# Designing an antibody against an SGNH hydrolase-type esterase domain-containing protein

Target, from the Patescibacteria group: MAHYLIFGDSIGCGEGDPHGGWAKLLAEKYPVKNLSIDGATTDNYVKNFPTNIDKNSTLIIALGVNDSAKLPLTEFQQIIFVGPAPVNQVKVDPVPWAPEISYKNNLIKQFSAAICLIARKEKIKFIDLFNQLPPEYIKTLNDGFHPNHAGHEKIYKIVVKNIKMC

Starting Fv, with heavy (HC) and light (LC) chains each numbered sequentially: VH: QVQLKQSGPGLVQPGGSLSITCTVSGFSLTNLNVHWVRQSPGKGLEWLGVIRSKGIKVYNTPFTSRLSINKDNSKSQVFFKMNSLQSNDTAIYYCARDSFHGNPALGYWGQGTLVTVSA VL: DIQMTQSPVILSVSPGERVSFSCRASQSIDNYLHWYQQRTNGSPRLLIKYANSLQSGIPSRFSGSGSGTDFTLSINSVESEDIADYYCQQVYSQIMTFGAGTKLELK

Computed backbone of the complex, before any changes:
């Protein structure tokens, strides 16, 4: 029986960390069912909502785009949003292999603030990775996006500190 | 699970055309990119091109005049077409998926399609 | 286009030996280099991303190093299942290129 369920994307899958990433570290401390899907958005979970899950578990949503109105969130006892992490903007503004794409930390910060506002309005706990990750996190990004093991450990430490049940 | 399934093998006459369909599951073509790579006898792996999630196509320079990659997001299908095949185009052709947020790493591959150009 | 030169063409080793594969880029590509393994009759398998980041599920005996133009893949104790062709790939630009490969065989 899982205590936490994780709906995440490539970082939730442990991308960049051969040891399994922040979700694996959380699973070493608590019963966790990691349902993260590489490249996932909210729509992936709406279309193929997982079966055989314990709705008494705490649902952790760590997705880049969140349309929570499409998910059956009222069926869960507790929900936590994990906001976006910062990027290494020098390496990804623009992205060298796809130069039509640029990532800017000021825009990610605005997106994080918008998710925070939604979470407060809906009384959902919000874990603010953007503002809580230390500057050293940027040095862990292999491609400007995905942290190595040390970076995933920094994410884990913030998540585990902030998911305690009240 | 992520899967890429390719249409079956082909025999092509010199000067003819090749069409391969790559059907994907476990991810959305609106979110992730699909690459094409071939492997010919003695030449190893050769990158042919990519169709990105938003529809942008990039082809390797020698193939720009004869390669066409298209997709249908709703059918989860990517279509590879190459014209004017010659004997040195005999190869195994692969579709492969990259990582969405990083630089392109081809972590998931189709089973390959053997294409023989008759001499 | 960025050319990738792999050497040697063939490596012959005994089980348990350490082996290294060399890959050189025609220009600096920072850390934007990936390594692949391909066993006979198999599809390529991603081993290492970004020069030194081991892909999930790949044994820890594999490691990668280098940046700029010179890159190395290493196996610290070769096993029989490691018999395969090994390819490097640059992903620094929109047009990606593979090296010609290095064949690993047992003595």
């Amino acid at each position: 029986m899982a205590h936490y369920l994780i709906f995440g994307d490539s970082i939730g899958c442990g991308e960049g960390d051969p040891h399994g990433g922040w979700a694996k570290l959380l699973a070493e401390k608590y019963p966790v069912k990691n349902l993260s899907i590489d490249g996932a958005t909210t729509d992936n979970y709406v279309k193929n909502f997982p079966t055989n899950i314990d709705k008494n578990s705490t649902l952790i949503i760590a997705l880049g785009v969140n349309d929570s109105a499409k998910l059956p969130l009222t069926e869960f006892q507790q929900i936590i949003f994990v906001g976006p992490a910062p990027v290494n903007q020098v390496k990804v503004d623009p992205v060298p292999w796809a130069p039509e794409i640029s990532y800017k930390n000021n825009l990610i910060k605005q997106f994080s603030a918008a998710i925070c506002l939604i979470a407060r309005k809906e009384k959902i706990k919000f874990i603010d990775l953007f503002n809580q990750l230390p500057p050293e996190y940027i040095k862990t990004l292999n491609d400007g996006f995905h942290p190595n093991h040390a970076g995933h450990e920094k994410i884990y430490k913030i998540v585990v500190k902030n998911i305690k049940m009240c | 699970q992520v899967q890429l399934k390719q249409s079956g093998p082909g025999l092509v006459q010199p000067g003819g055309s090749l069409s391969i369909t790559c059907t994907v599951s476990g991810f959305s073509l609106t979110n992730l990119n699909v690459h094409w790579v071939r492997q010919s006898p003695g030449k190893g792996l050769e990158w042919l091109g990519v169709i990105r999630s938003k529809g942008i196509k990039v082809y390797n320079t020698p193939f720009t005049s004869r390669l066409s990659i298209n997709k249908d997001n709703s059918k989860s299908q990517v279509f590879f077409k190459m014209n004017s095949l010659q004997s040195n185009d005999t190869a195994i052709y692969y579709c492969a998926r990259d990582s969405f947020h990083g630089n392109p790493a081809l972590g998931y591959w189709g089973q390959g399609t053997l294409v023989t150009v008759s001499a | 286009d960025i050319q990738m030169t792999q050497s040697p063409v063939i490596l012959s080793v005994s089980p348990g030996e350490r082996v290294s594969f060399s890959c050189r880029a025609s220009q600096s590509i920072d850390n934007y280099l990936h390594w692949y393994q391909q066993r006979t009759n198999g599809s390529p398998r991603l081993l290492i991303k970004y020069a030194n980041s081991l892909q999930s599920g790949i044994p820890s005996r594999f490691s990668g190093s280098g940046s700029g133009t010179d890159f190395t893949l290493s196996i610290n104790s070769v096993e029989s299942e490691d018999i395969a062709d090994y390819y490097c790939q640059q992903v620094y630009s929109q047009i990606m290129t593979f090296g010609a490969g290095t064949k690993l065989e047992l003595k």

All structures and binding changes here are computed predictions, not measurements.

## The light-chain loops

Problem: What do LC N31→D, Y32→D and Y50→W do to the starting design, our initial reference?

Solution: Computed binding drops sharply. LC N31 and Y50 hydrogen-bond to target N142 and D143 respectively, and LC Y32 rests on target W97. The mutant has no reliable placement, perhaps because it brings acids near an acidic surface.

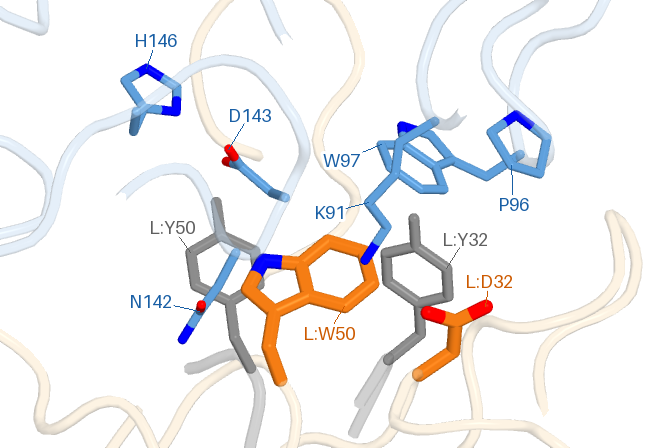
LC Y50→W and Y32→D near target W97, N142 and D143, with old side chains gray, new ones orange and target residues blue. Only one of the repeated predictions is pictured each time, with dashes for its possible hydrogen bonds; the discussion ignores those that don't recur across predictions.

Problem: How do LC Y50→F, Q94→E and M96→F fare?

Solution: The mutant outperforms in silico and becomes the reference. LC F50 gives up the hydrogen bond to target D143, but it and LC F96 both newly contact target W97. This aromatic packing may outweigh placing LC E94 beside the like-charged target E100.

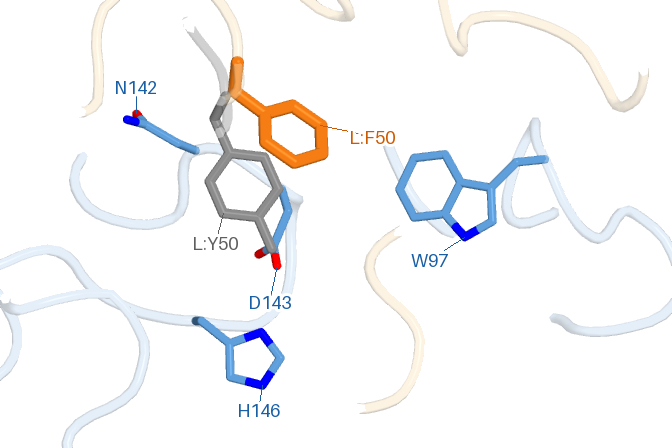
LC Y50→F with target W97, N142 and D143.

Problem: What follows from LC D30→Y and Y92→L?

Solution: Computed binding goes down. LC Y30 loses the aspartate's faint contact with target K91, and LC L92 only grazes target P96 and W97. LC Y32 also leaves target K91, so weaker engagement of that lysine may be responsible.

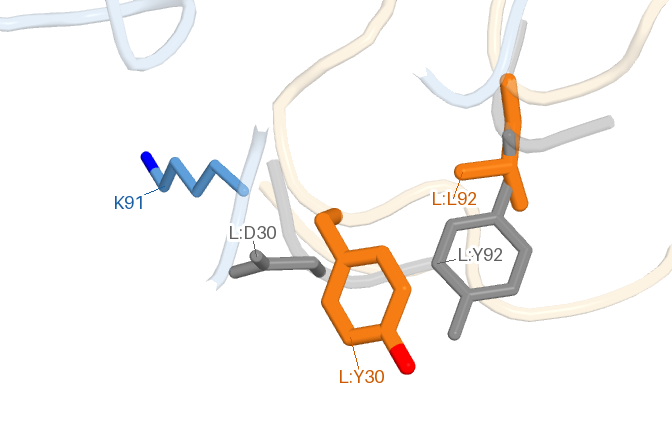
LC Y92→L and D30→Y with target K91.

## The heavy-chain loops and their light-chain neighbors

Problem: Can the interface accommodate HC R52→Y, HC F100→R and LC F50→A?

Solution: By the model, the mutant is far less likely to bind, and its position is uncertain. Tyrosine cannot reproduce HC R52's salt bridge to target E100. Also removed are the rings on target E15 and H146 (HC F100) and target W97 and D143 (LC F50).

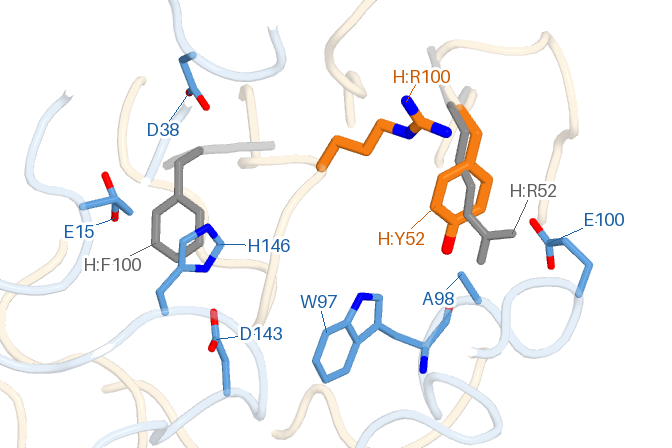
HC F100→R and R52→Y, overlaid on the reference pose, near target E15, W97, E100 and H146.

Problem: What about leucines, through HC F100→L, LC N52→L and LC E94→L?

Solution: This mutant underperforms in silico. LC L94 removes the charge conflict with target E100 and reaches target W97. However, LC L52 cannot hydrogen-bond to target N142, and HC L100 trades target E15 and H146 for G39, plausibly outweighing the gain.

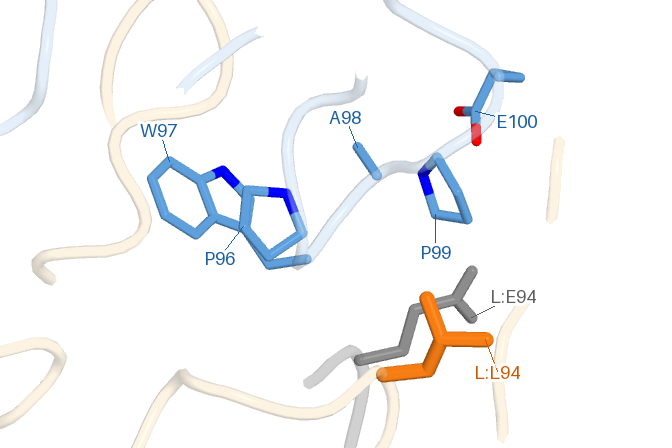
LC E94→L with target W97, P99 and E100.

Problem: What happens with HC S99→D, LC D30→S and LC Y92→E?

Solution: Computed binding falls steeply, leaving no dependable pose. All three original residues touch the target only lightly, but HC S99 lies near target E15 and D38, which could repel an aspartate.

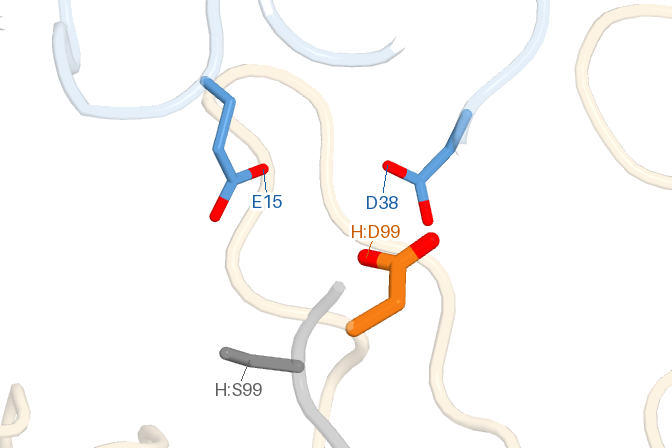
HC S99→D with target E15 and D38.

Problem: How does the pair HC N103→D and LC Y92→F compare?

Solution: It is less likely to bind, by the model. HC N103 hydrogen-bonds to target D143, whereas aspartate faces like charges on target D143 and E15. Repulsion seems the likelier cause, since LC F92 brushes target P96 just as tyrosine does.

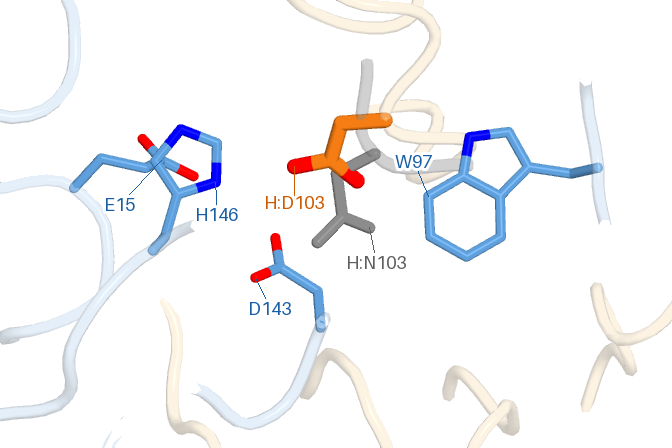
HC N103→D with target E15 and D143.

Problem: Where do HC R52→M, LC N31→W and LC N52→Q lead?

Solution: The mutant underperforms heavily in silico and cannot be placed reliably. Methionine lacks the charge that pairs with target E100. Both LC asparagines hydrogen-bond to target N142, and their larger replacements may not fit that geometry.

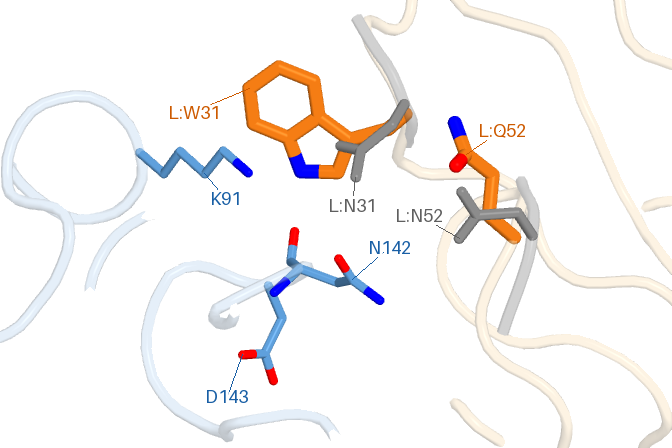
LC N31→W and N52→Q with target K91, N142 and D143.

Problem: What is the effect of HC F100→H, HC P104→E and LC F96→V?

Solution: Computed binding goes far down, with no trustworthy pose. HC P104 and LC F96 both press on target W97, which a charged glutamate and a small valine would probably cover poorly. HC F100's contacts with target E15 and H146 may suffer too.

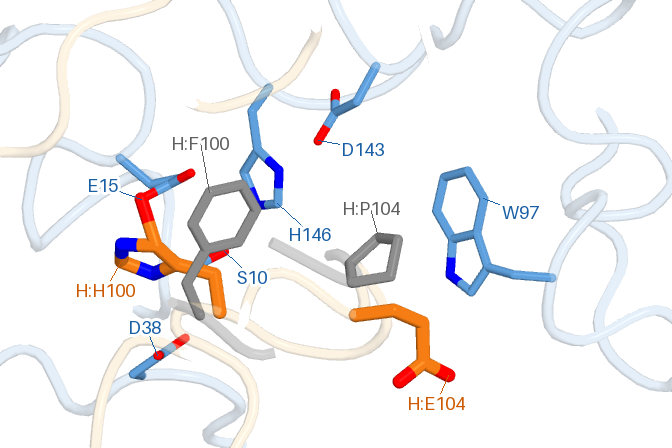
HC F100→H and P104→E with target E15, W97 and H146.

Problem: How do HC I56→F and LC D30→G perform?

Solution: The model finds binding much less likely and settles on no clear arrangement. A ring may crowd target E100, which HC I56 touches, while glycine removes an acid near target K91. These modest contacts do not fully explain the drop.

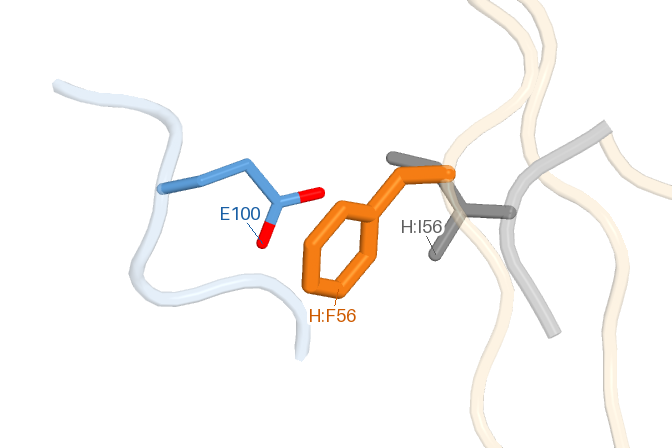
HC I56→F with target E100.

Problem: What results from HC R52→W, LC F50→E and LC L54→Q?

Solution: In silico, the mutant underperforms by a wide margin, with its pose unresolved. Tryptophan cannot form the salt bridge to target E100, and LC E50 puts an acid where a ring meets target D143. LC L54 only grazes target P18, so probably matters less.

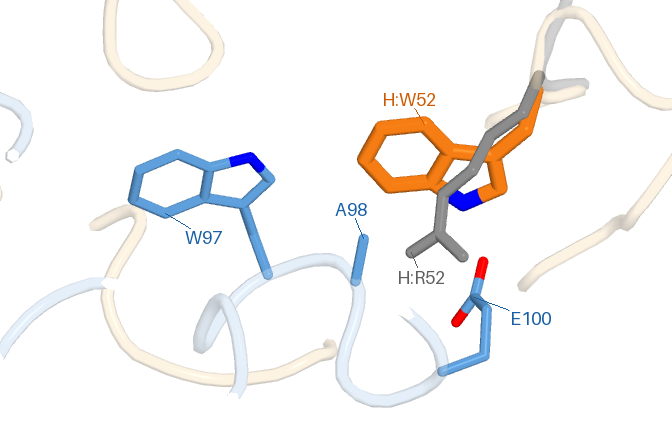
HC R52→W, overlaid on the reference pose, with target W97, A98 and E100.

Problem: What changes with HC R52→K, HC F100→D and LC E94→G?

Solution: Computed binding declines. HC K52 keeps the salt bridge to target E100 but loses arginine's contacts with target A98 and the W97 backbone. HC D100 shifts to target S10 and G39, and LC G94 leaves target P99. Charge alone may not replace arginine.

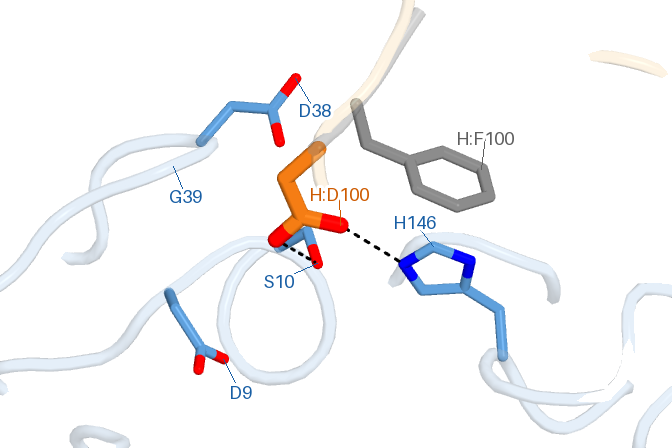
HC F100→D with target S10, D38 and G39, the reference overlaid on the mutant's pose.

Problem: What do HC I56→K, HC G102→L and LC N52→S bring?

Solution: Computed binding goes up, making this the reference. HC K56 adds a salt bridge to target E100. HC L102 trades glycine's backbone bond to target W97 for packing against target Y103 and F145. LC S52 still hydrogen-bonds to target N142, and LC D30 now pairs with target K91. Any of these could contribute.

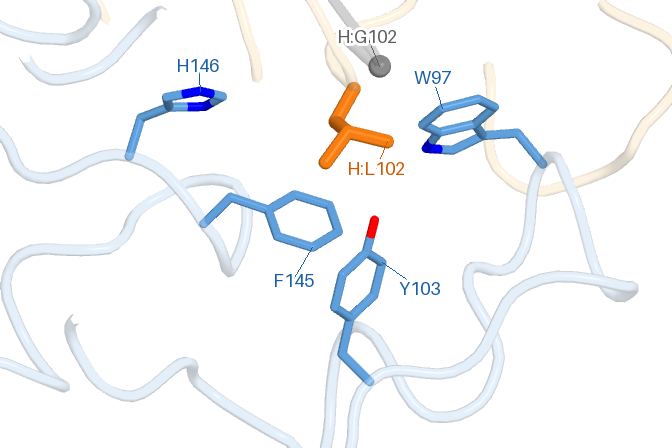
HC G102→L with target W97, Y103 and F145.

## Around the interface's aromatic residues

Problem: How does the reference respond to HC F100→W, LC Y32→R and LC F50→D?

Solution: It becomes far less likely to bind, by the model, and has no convincing pose. Charges replace the LC rings lying on target P96, W97 and D143, and tryptophan may be too bulky beside target E15 and H146.

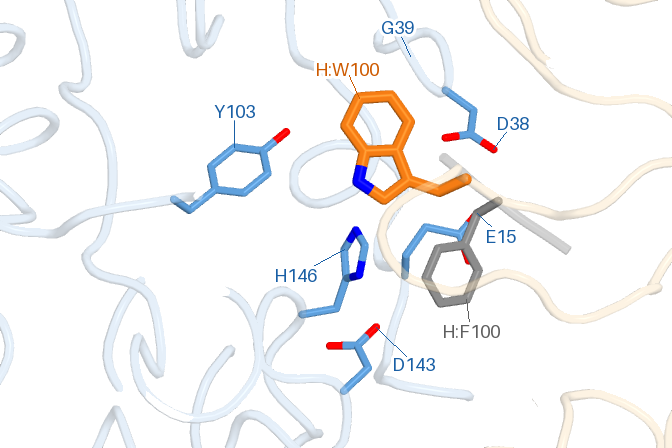
HC F100→W, overlaid on the reference pose, with target E15, D38 and H146.

Problem: What comes of LC K49→H, in the framework, with LC V91→I?

Solution: The mutant outperforms in silico and takes over as the reference. LC I91 rests against target W97, which valine hardly reaches, while LC position 49 stays marginal to target N142. Snugger packing may explain it, along with new contacts elsewhere to target D38, P96 and H146.

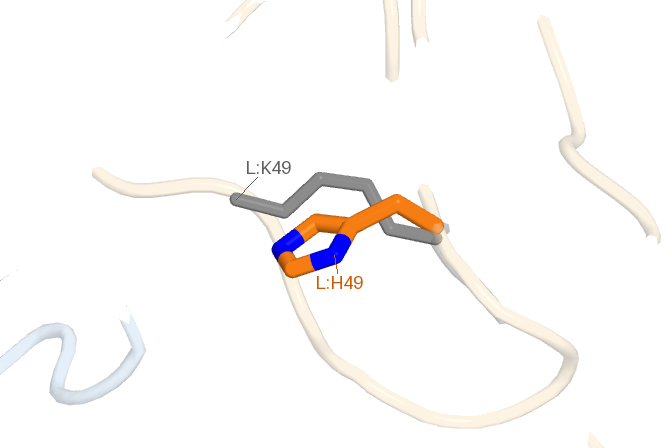
LC K49→H, with no target residue close enough to draw.

Problem: What happens when HC F100→Q accompanies HC P104→L?

Solution: Computed binding drops markedly. HC Q100 still meets target E15 and H146, and HC L104 still meets target W97, though HC K56 loses its packing on target E100. Contacts explain little here; proline's rigidity or phenylalanine's flat face may matter.

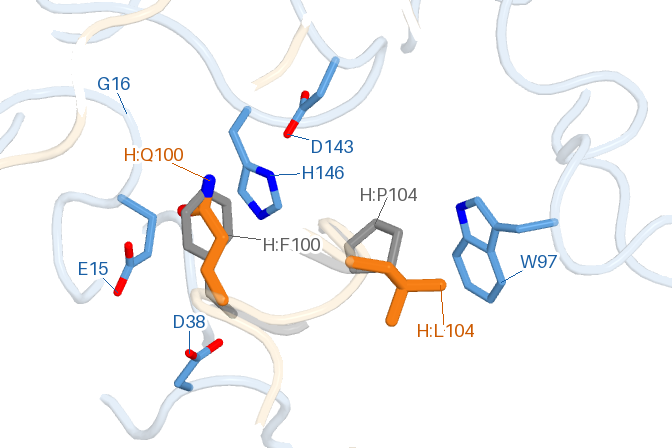
HC F100→Q and P104→L with target E15, W97 and H146.

Problem: How do HC R97→Y, HC F100→K and LC Y92→Q fare?

Solution: They underperform greatly in silico. HC K100 forms salt bridges to target E15 and D38, but HC Y97 loses arginine's bridge to D38 and LC Q92 loosens from target P96. HC N31, L32 and K56 also lose packing, so the new charge pairs apparently cannot compensate.

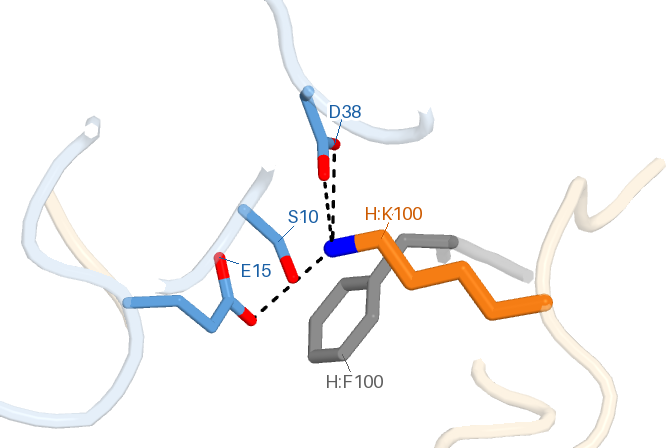
HC F100→K with target S10, E15 and D38, the reference overlaid on the mutant's pose.

## What the target favors

The best design carries HC I56→K and G102→L with LC K49→H, Y50→F, N52→S, V91→I, Q94→E and M96→F, and is predicted to bind far better than the start.

Its sequence: VH: QVQLKQSGPGLVQPGGSLSITCTVSGFSLTNLNVHWVRQSPGKGLEWLGVIRSKGKKVYNTPFTSRLSINKDNSKSQVFFKMNSLQSNDTAIYYCARDSFHLNPALGYWGQGTLVTVSA VL: DIQMTQSPVILSVSPGERVSFSCRASQSIDNYLHWYQQRTNGSPRLLIHFASSLQSGIPSRFSGSGSGTDFTLSINSVESEDIADYYCQQIYSEIFTFGAGTKLELK

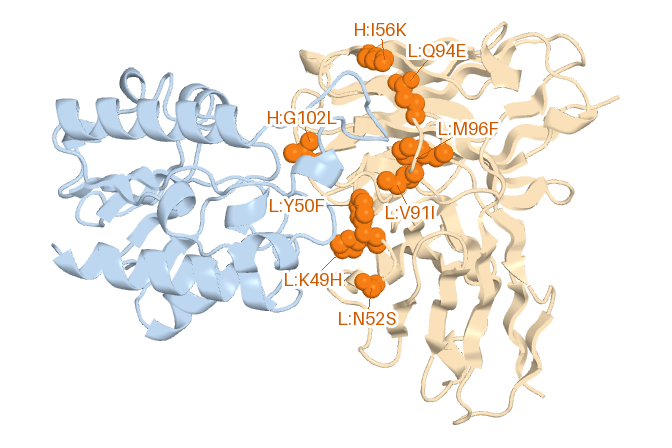
The final complex, with the target pale blue, the binder pale orange and changed side chains as orange spheres.

Because mutations come in groups, individual preferences are inferences. The predictions favor surrounding target W97 with nonpolar and aromatic side chains: HC P104 and LC Y32, I91 and F96. They also favor leucine at HC 102 against target Y103 and F145, and phenylalanine at both HC 100, against target E15 and H146, and LC 50, against target D143.

Charges pair HC R52 and K56 with target E100, HC R97 with target D38, and LC D30 with target K91. Small, neutral hydrogen-bonding residues suit target N142 (LC N31, S52 and S53) and D143 (HC N103).

The predictions argue against adding acids near target E15, D38 or D143, stripping the packing around target W97, and replacing HC R52 or F100, whose every substitution appears in a mutant with lower computed binding.